User: How can an antibody grip a site where greasy side chains lie among charged ones, spread over helices, strands and a loop? The target is a YheU family protein from Gammaproteobacteria, and the binder is an antibody Fv.

Target: MEVPAANLAPETLRAIIESYIVREGTDYGEADYSLDNKVDQVKRQLERGEVLLMWDEVLESCNLITKAQWQRYLAESKAE

Starting design: VH: QITLKESGPTLVKPTQTLTLTCTFSGFSLSTIGAGVSWIRQPPGKALEWLASIDWEGDENYNPSLKSRLTVTKDTSKNQVVLTMTNMDPVDTATYYCARDTFNIIVYWGQGTLVTVSS VL: DIQMTQSPSSLSTSVGDRVTITCRASQDVYFRVAWYQQKPGKAPKLLIYDTSKLFSGVASRFSGSGSGTDFTFTISSLQPEDVATYFCQQYLYSPTTFGQGTKLEIK

Computed backbone of the complex, before any changes:
Amino acid sequence: MEVPAANLAPETLRAIIESYIVREGTDYGEADYSLDNKVDQVKRQLERGEVLLMWDEVLESCNLITKAQWQRYLAESKAE
Amino acid sequence: QITLKESGPTLVKPTQTLTLTCTFSGFSLSTIGAGVSWIRQPPGKALEWLASIDWEGDENYNPSLKSRLTVTKDTSKNQVVLTMTNMDPVDTATYYCARDTFNIIVYWGQGTLVTVSS
Amino acid sequence: DIQMTQSPSSLSTSVGDRVTITCRASQDVYFRVAWYQQKPGKAPKLLIYDTSKLFSGVASRFSGSGSGTDFTFTISSLQPEDVATYFCQQYLYSPTTFGQGTKLEIK
Repeated sequence: MEVPAANLAPETLRAIIESYIVREGTDYGEADYSLDNKVDQVKRQLERGEVLLMWDEVLESCNLITKAQWQRYLAESKAE
Repeated sequence: QITLKESGPTLVKPTQTLTLTCTFSGFSLSTIGAGVSWIRQPPGKALEWLASIDWEGDENYNPSLKSRLTVTKDTSKNQVVLTMTNMDPVDTATYYCARDTFNIIVYWGQGTLVTVSS
Repeated sequence: DIQMTQSPSSLSTSVGDRVTITCRASQDVYFRVAWYQQKPGKAPKLLIYDTSKLFSGVASRFSGSGSGTDFTFTISSLQPEDVATYFCQQYLYSPTTFGQGTKLEIK
């Protein structure tokens, strides 16, 4: 279930983006400078629809997935 | 309500293969971000993650046990099956299946004690 | 594999006391740490995820903090129902790994 990013307070959106960056990275330990740049990149991806904000029923919070993951999910669901 | 329940033999002999089934309700494994993990806890010892399978069908295994483990899913039955080969007395533990979301283990089954003894 | 080392291994304290349990990762796990409560004979229950986020339905006396390699779990005022074993988990690197647990008892 997709959620509009405009529904979130800026600080809440940033926390979700940071969690996504860490979850998708395998070795995140570069300086804080690198985190700010990655957050900005994800914000632009979200604006372009390359990353989607989705509701997580279990944590009762939002999470990010890539558009590719979403499209693969839709294709696999129709095949089932 | 999300619930999970482990089923299978409670006593196996050394060298036998253990097959455990996790039957769950309250979610579908096709749900975005959803996964099922298998975790065991030897009596009085720490939890050890064994394997997981997720909504994309990705299987992940603990490298220390990978050669002995297989995890499969049947989304239509709301089941995940763990197979562990060549059981040994040191594998005696309570085995749990659990519902993950984006790799966070959240809801656990009640667990089933599996004893490996001659 | 990332080792998660908890301290102390056991703790005995009084109702109403502040309880602090620490967990140290053998390498940087950022904020991808969870805390669980396990009562004897029961399955674990998630309390805290991503270092400090309180899981839905969990009492507000439970909290978490930290980053990198050092993480802290706190019970602000111990209640009788909090007697349990508590353990941390890192889920940044595969395989996900758990601390050995801290057994909490009331004097």

Model: It has to cover nonpolar surface while leaving polar groups with partners or access to water. Every structure and shift in binding here comes from computation, not measurement. Numbering runs sequentially along each chain, with no antibody scheme.

User: Heavy-chain Ile32 rests against target Ile65, Trp70 and Tyr73. Does mutating isoleucine 32 to aspartate strengthen binding?

Model: No, predicted binding gets weaker, and no reliable pose emerges. A charge probably sits poorly on this hydrophobic patch. The starting design remains the running best.

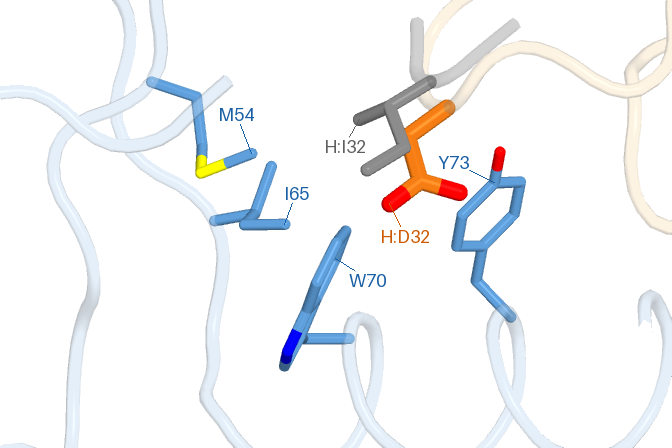
Heavy-chain isoleucine 32 to aspartate, overlaid on the earlier pose, with the old side chain gray, the new one orange, and target Met54, Ile65, Trp70 and Tyr73 blue. In every panel, a dashed line is a polar contact in that particular model; the text goes by what most predictions agree on, which may be fewer bonds.

User: Light-chain Tyr91 has no consistent target contact. Is tyrosine 91 to arginine likely to hurt the interaction?

Model: Yes, it is predicted to hurt, and the binder's placement becomes uncertain. Direct contacts don't explain this, though the tyrosine may support the antibody's own loops.

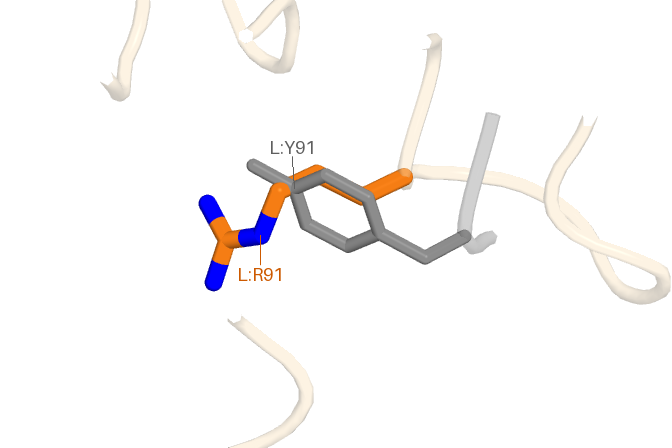
Light-chain tyrosine 91 to arginine, with no target residue close enough to draw.

User: Light-chain Tyr30 lies against target Val22. Is tyrosine 30 to phenylalanine favorable for binding?

Model: It is predicted to be neutral, so tyrosine stays. Phenylalanine still meets Val22, suggesting that the hydroxyl adds little.

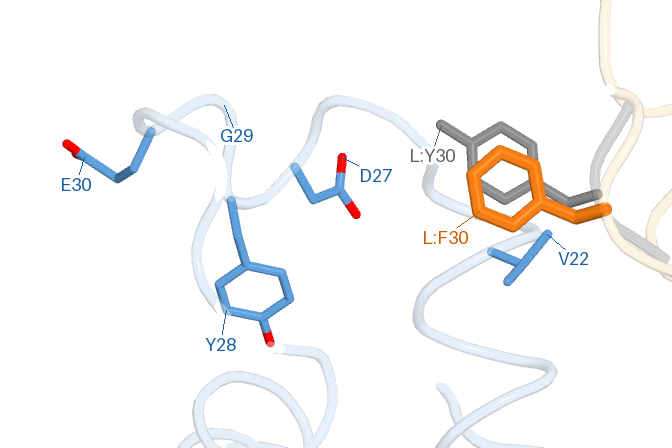
Light-chain tyrosine 30 to phenylalanine, near target Val22, Asp27 and Tyr28.

User: Back at light-chain Tyr91, with no steady hold on the target, what does tyrosine 91 to serine do to affinity?

Model: It lowers predicted affinity, again without a dependable pose. Neither a long charged residue nor a small polar one replaces the ring, which fits a structural role.

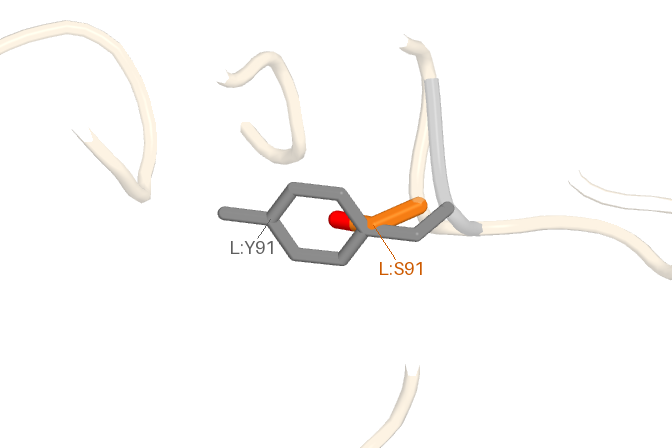
Light-chain tyrosine 91 to serine, overlaid on the earlier pose, with no target residue within drawing range.

User: This round combines heavy-chain serine 30 to isoleucine, isoleucine 32 to leucine and arginine 99 to isoleucine. Ser30 grazes target Tyr73, Ile32 covers target Ile65, Trp70 and Tyr73, and Arg99 just reaches target Val58. Keep or toss?

Model: Keep; predicted binding improves, making this the running best. Heavy-chain Leu32 adds target Met54 to the patch, Ile99 settles against target Val58, and Ile30 only skims the surface. Elsewhere, heavy-chain Trp55 meets target Gln69, and heavy-chain Thr75 hydrogen-bonds to target Glu80. Better hydrophobic fit is plausible, but this round cannot credit any one mutation.

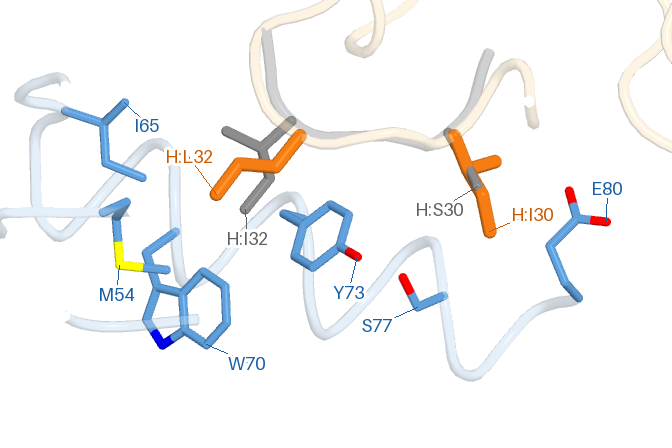
Heavy-chain isoleucine 32 to leucine and serine 30 to isoleucine, near target Met54, Ile65, Trp70, Tyr73 and Glu80.

User: Heavy-chain Ile99 now presses on target Val58. Rate the reversal, isoleucine 99 to arginine.

Model: Harmful, by prediction. Arginine hardly touches Val58, and hydrogen bonds to target Glu80 and Ser19 disappear elsewhere. This isolates a contribution from isoleucine, probably because its branched hydrocarbon suits valine better than a flexible, charged side chain does.

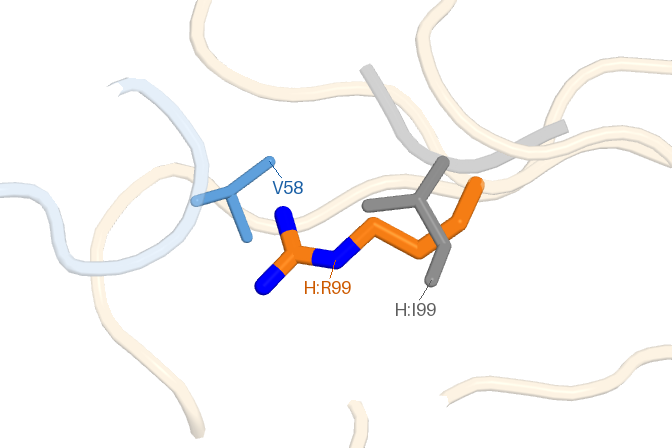
Heavy-chain isoleucine 99 to arginine, beside target Val58.

User: Light-chain Arg32 hydrogen-bonds to target Ser19 and leans on target Val22 and Arg23. Does arginine 32 to methionine strengthen binding?

Model: No, modelled binding weakens. Methionine preserves the packing but loses the hydrogen bond, which may explain the cost. Heavy-chain Phe102 also leaves target Ile65.

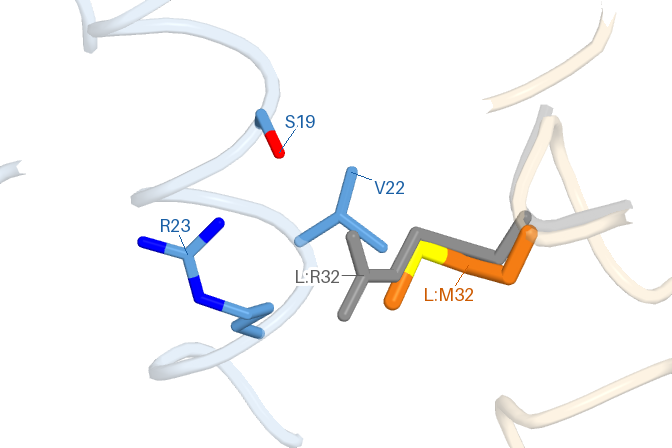
Light-chain arginine 32 to methionine, with target Ser19, Val22 and Arg23.

User: Light-chain Phe31 touches target Glu18, Ser19 and Val22. Is phenylalanine 31 to methionine likely to hurt?

Model: No, it is expected to help, and it joins the running best. Methionine keeps Ser19 and Val22 but gives up Glu18, and heavy-chain Thr75 loses its bond to target Glu80. These losses don't explain a gain; perhaps a flexible side chain fits the helix more comfortably.

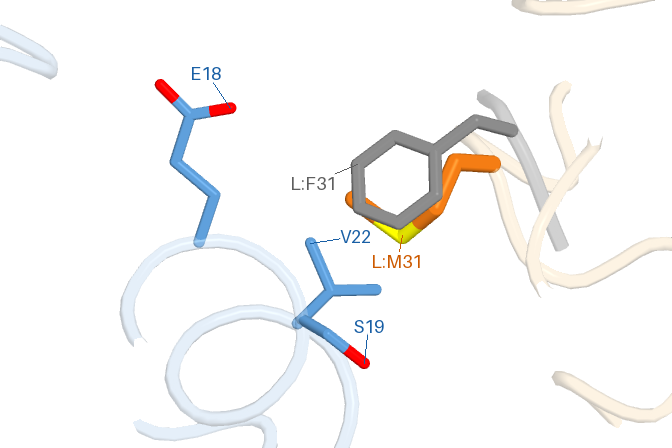
Light-chain phenylalanine 31 to methionine, with target Glu18, Ser19 and Val22.

User: Heavy-chain Thr101 hydrogen-bonds to target Asp56 and nestles against it, Val58 and Leu59. Is threonine 101 to tyrosine favorable?

Model: No, the prediction is strongly unfavorable. Tyrosine retains Val58 and Leu59 but loses Asp56, while heavy-chain Ile99 comes off Val58. New hydrogen bonds elsewhere don't compensate. Threonine's compact shape probably places its hydroxyl at the carboxylate, where tyrosine's would overshoot.

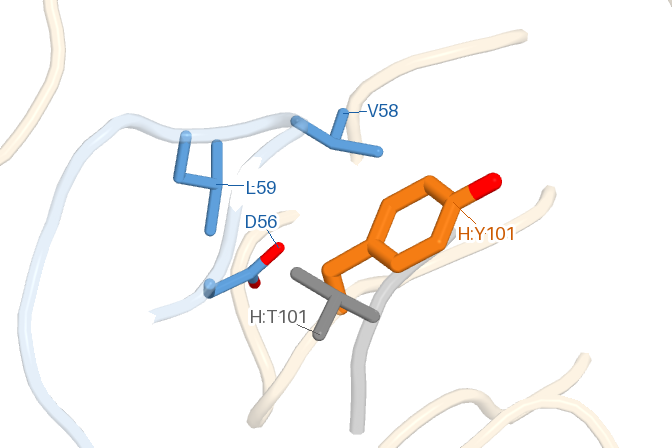
Heavy-chain threonine 101 to tyrosine, with target Asp56, Val58 and Leu59.

User: Next door in the third heavy-chain binding loop, Phe102 contacts target Arg23, Asn63 and Ile65. What does phenylalanine 102 to leucine do to affinity?

Model: It lowers computed affinity sharply. Leucine reaches Arg23 and Asn63 but not Ile65, and the light chain loses contacts with target Ser19 and Val22. A flat ring, which can stack against arginine, may help seat both chains.

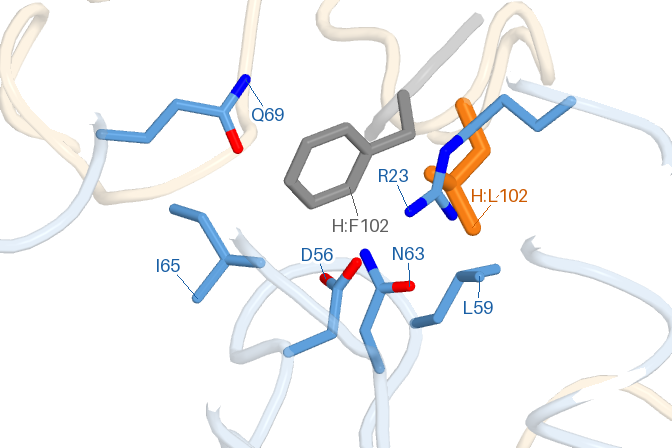
Heavy-chain phenylalanine 102 to leucine, near target Arg23, Asn63 and Ile65.

User: Take heavy-chain isoleucine 30 to serine and leucine 32 to isoleucine, plus light-chain arginine 32 to methionine. On the target, the first currently touches Glu80; the second Ile65, Trp70 and Tyr73; and the third Ser19, Val22 and Arg23. Keep or toss?

Model: Toss; predicted binding worsens greatly. The serine loses Glu80 and only brushes Tyr73, the isoleucine keeps the same partners, and the methionine forfeits the Ser19 hydrogen bond. That methionine is already costly in an earlier round, so the heavy-chain reversals may add to the damage, in unknown shares.

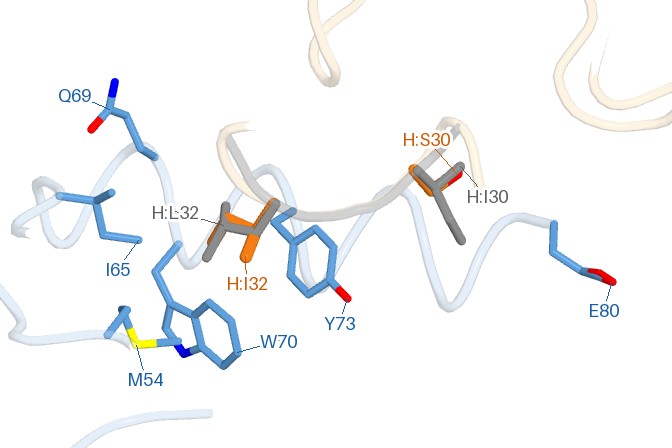
Heavy-chain leucine 32 to isoleucine and isoleucine 30 to serine, near target Ile65, Trp70, Tyr73 and Glu80.

User: Heavy-chain Glu56 forms a salt bridge with target Arg72. Light-chain Tyr30 rests on target Val22, which light-chain Leu92 grazes. Rate heavy-chain glutamate 56 to alanine together with light-chain tyrosine 30 to threonine and leucine 92 to isoleucine.

Model: Very harmful, by prediction. Alanine touches Arg72 without pairing charges, although heavy-chain Asp58 picks up a bridge to it. Threonine and isoleucine only skim the helix around Val22, and light-chain Met31 loses its hold there. Both regions could contribute to the loss.

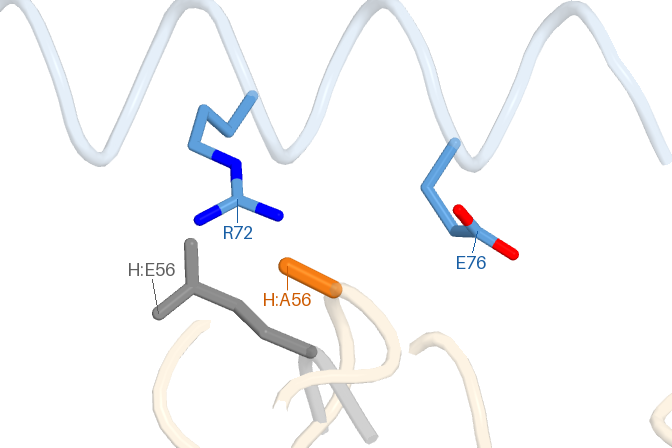
Heavy-chain glutamate 56 to alanine, with target Arg72 and Glu76.

User: Now combine heavy-chain isoleucine 30 to serine and phenylalanine 102 to histidine with light-chain methionine 31 to phenylalanine. Their present target partners are, respectively, Glu80; Arg23, Asn63 and Ile65; and Ser19 and Val22. Does this strengthen binding?

Model: No, predicted binding gets weaker. Histidine hydrogen-bonds to Arg23 but abandons Asn63 and Ile65, serine loses Glu80, and phenylalanine regains Glu18. Since this round also undoes the helpful methionine, histidine cannot take the blame alone.

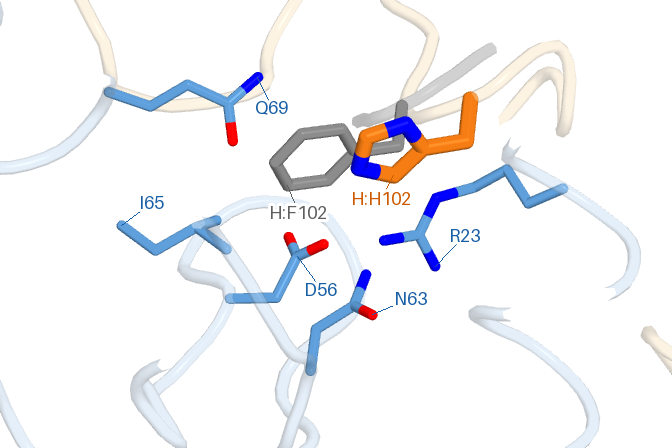
Heavy-chain phenylalanine 102 to histidine, near target Arg23, Asn63 and Ile65.

User: Heavy-chain Gly33, in the first binding loop, makes no lasting target contact. Is glycine 33 to phenylalanine likely to hurt?

Model: No, it is predicted to help, giving a new running best. The ring spreads across target Met54, Asp56, Asn63, Leu64 and Ile65, apparently filling vacant space over the strands. Heavy-chain Ile30 and Leu32 gain backbone hydrogen bonds to target Tyr73. Meanwhile, heavy-chain Leu32 and Phe102 release target Ile65, and light-chain Arg32 loses its bond to target Ser19.

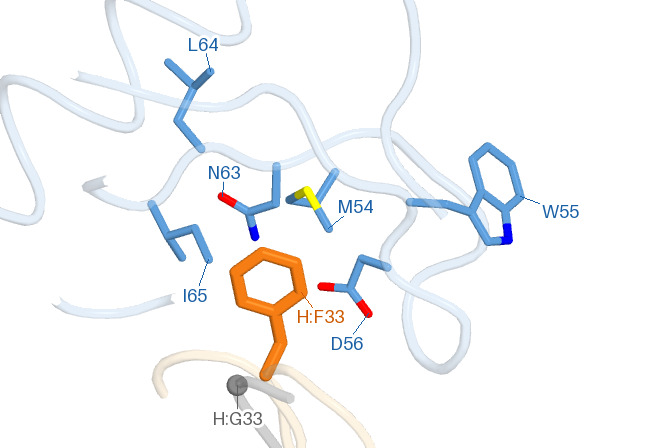
Heavy-chain glycine 33 to phenylalanine, with target Met54, Asp56, Asn63, Leu64 and Ile65.

User: Heavy-chain Ile105 has no regular partner on the target. Is isoleucine 105 to phenylalanine favorable?

Model: Neither favorable nor harmful in the prediction, so isoleucine stays. The ring finds no partner either, and gains and losses elsewhere seem to cancel.

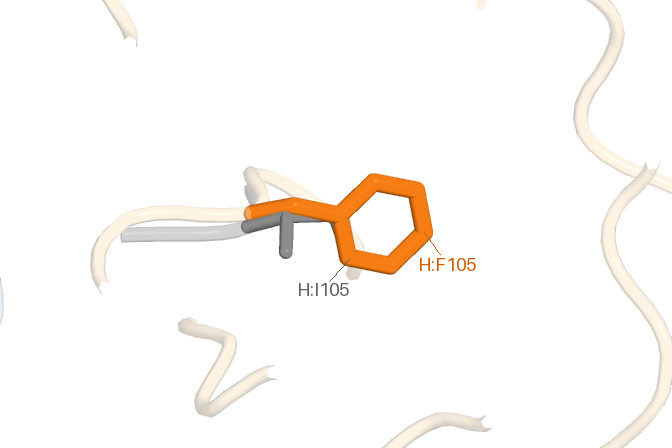
Heavy-chain isoleucine 105 to phenylalanine, with no target residue near enough to show.

User: Consider heavy-chain phenylalanine 33 to asparagine and aspartate 100 to leucine, with light-chain methionine 31 to tyrosine. The phenylalanine covers the target's strands, the aspartate has no steady target contact, and the methionine meets target Ser19 and Val22. What happens to affinity?

Model: Predicted affinity falls steeply, with no trustworthy pose to inspect. Removing two helpful residues is a plausible cause, but the aspartate's part is unresolved.

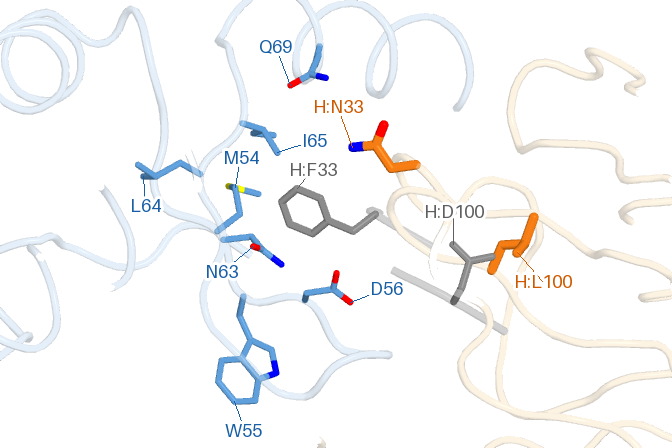
Heavy-chain phenylalanine 33 to asparagine and aspartate 100 to leucine, near target Met54, Asp56, Asn63 and Ile65.

User: In the running best, light-chain Arg32 simply lies against target Val22 and Arg23. Arginine 32 to methionine again: keep or toss?

Model: Either; predicted binding is about the same, and arginine stays. Methionine touches target Ser19, Val22 and Arg23. Arginine now has no Ser19 hydrogen bond to lose, which may be why the same mutation costs less in this background.

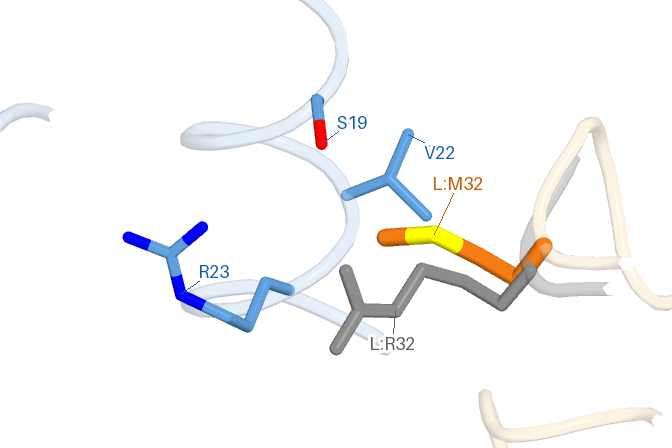
Light-chain arginine 32 to methionine, beside target Ser19, Val22 and Arg23.

User: Heavy-chain Glu59 makes no persistent target contact. Rate glutamate 59 to isoleucine.

Model: Neutral, by prediction, so glutamate remains. Isoleucine doesn't engage the target either, which probably explains the indifference.

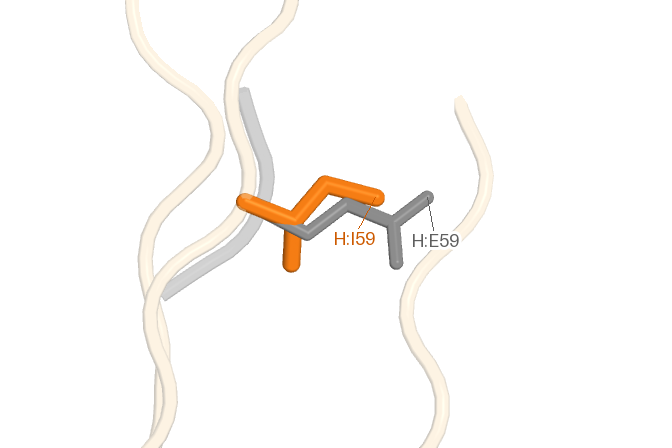
Heavy-chain glutamate 59 to isoleucine, with no target residue close enough to show.

User: Which design comes out best overall?

Model: The one carrying heavy-chain Ile30, Leu32, Phe33 and Ile99 with light-chain Met31. It is predicted to bind far better than the start, with a confidently modelled interface.

Final design: VH: QITLKESGPTLVKPTQTLTLTCTFSGFSLITLFAGVSWIRQPPGKALEWLASIDWEGDENYNPSLKSRLTVTKDTSKNQVVLTMTNMDPVDTATYYCAIDTFNIIVYWGQGTLVTVSS VL: DIQMTQSPSSLSTSVGDRVTITCRASQDVYMRVAWYQQKPGKAPKLLIYDTSKLFSGVASRFSGSGSGTDFTFTISSLQPEDVATYFCQQYLYSPTTFGQGTKLEIK

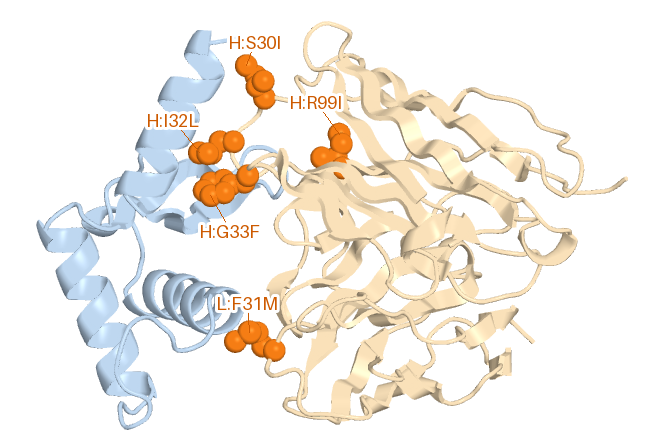
The whole final complex, with the target pale blue, the binder pale orange and side chains that differ from the start as orange spheres.

User: What does this target want from a binder?

Model: The predictions favor hydrophobic coverage with a few well-placed polar groups. In the heavy chain, that means an aromatic ring at 33 over the target's strands, an aliphatic residue at 32 against target Trp70 and Tyr73, and isoleucine at 99 against target Val58. They also favor a compact hydrogen-bond donor at heavy-chain 101 for target Asp56, and phenylalanine at 102 beside target Arg23. Heavy-chain Glu56 pairing with target Arg72 looks worth preserving, though no round isolates it.

In the light chain, they favor flexible methionine at 31 and accept either tyrosine or phenylalanine at 30, both against target Val22. They argue against charge at heavy-chain 32 or 99, bulk at heavy-chain 101, and removing the ring from heavy-chain Phe102 or light-chain Tyr91, even though that tyrosine has no steady contact with the target.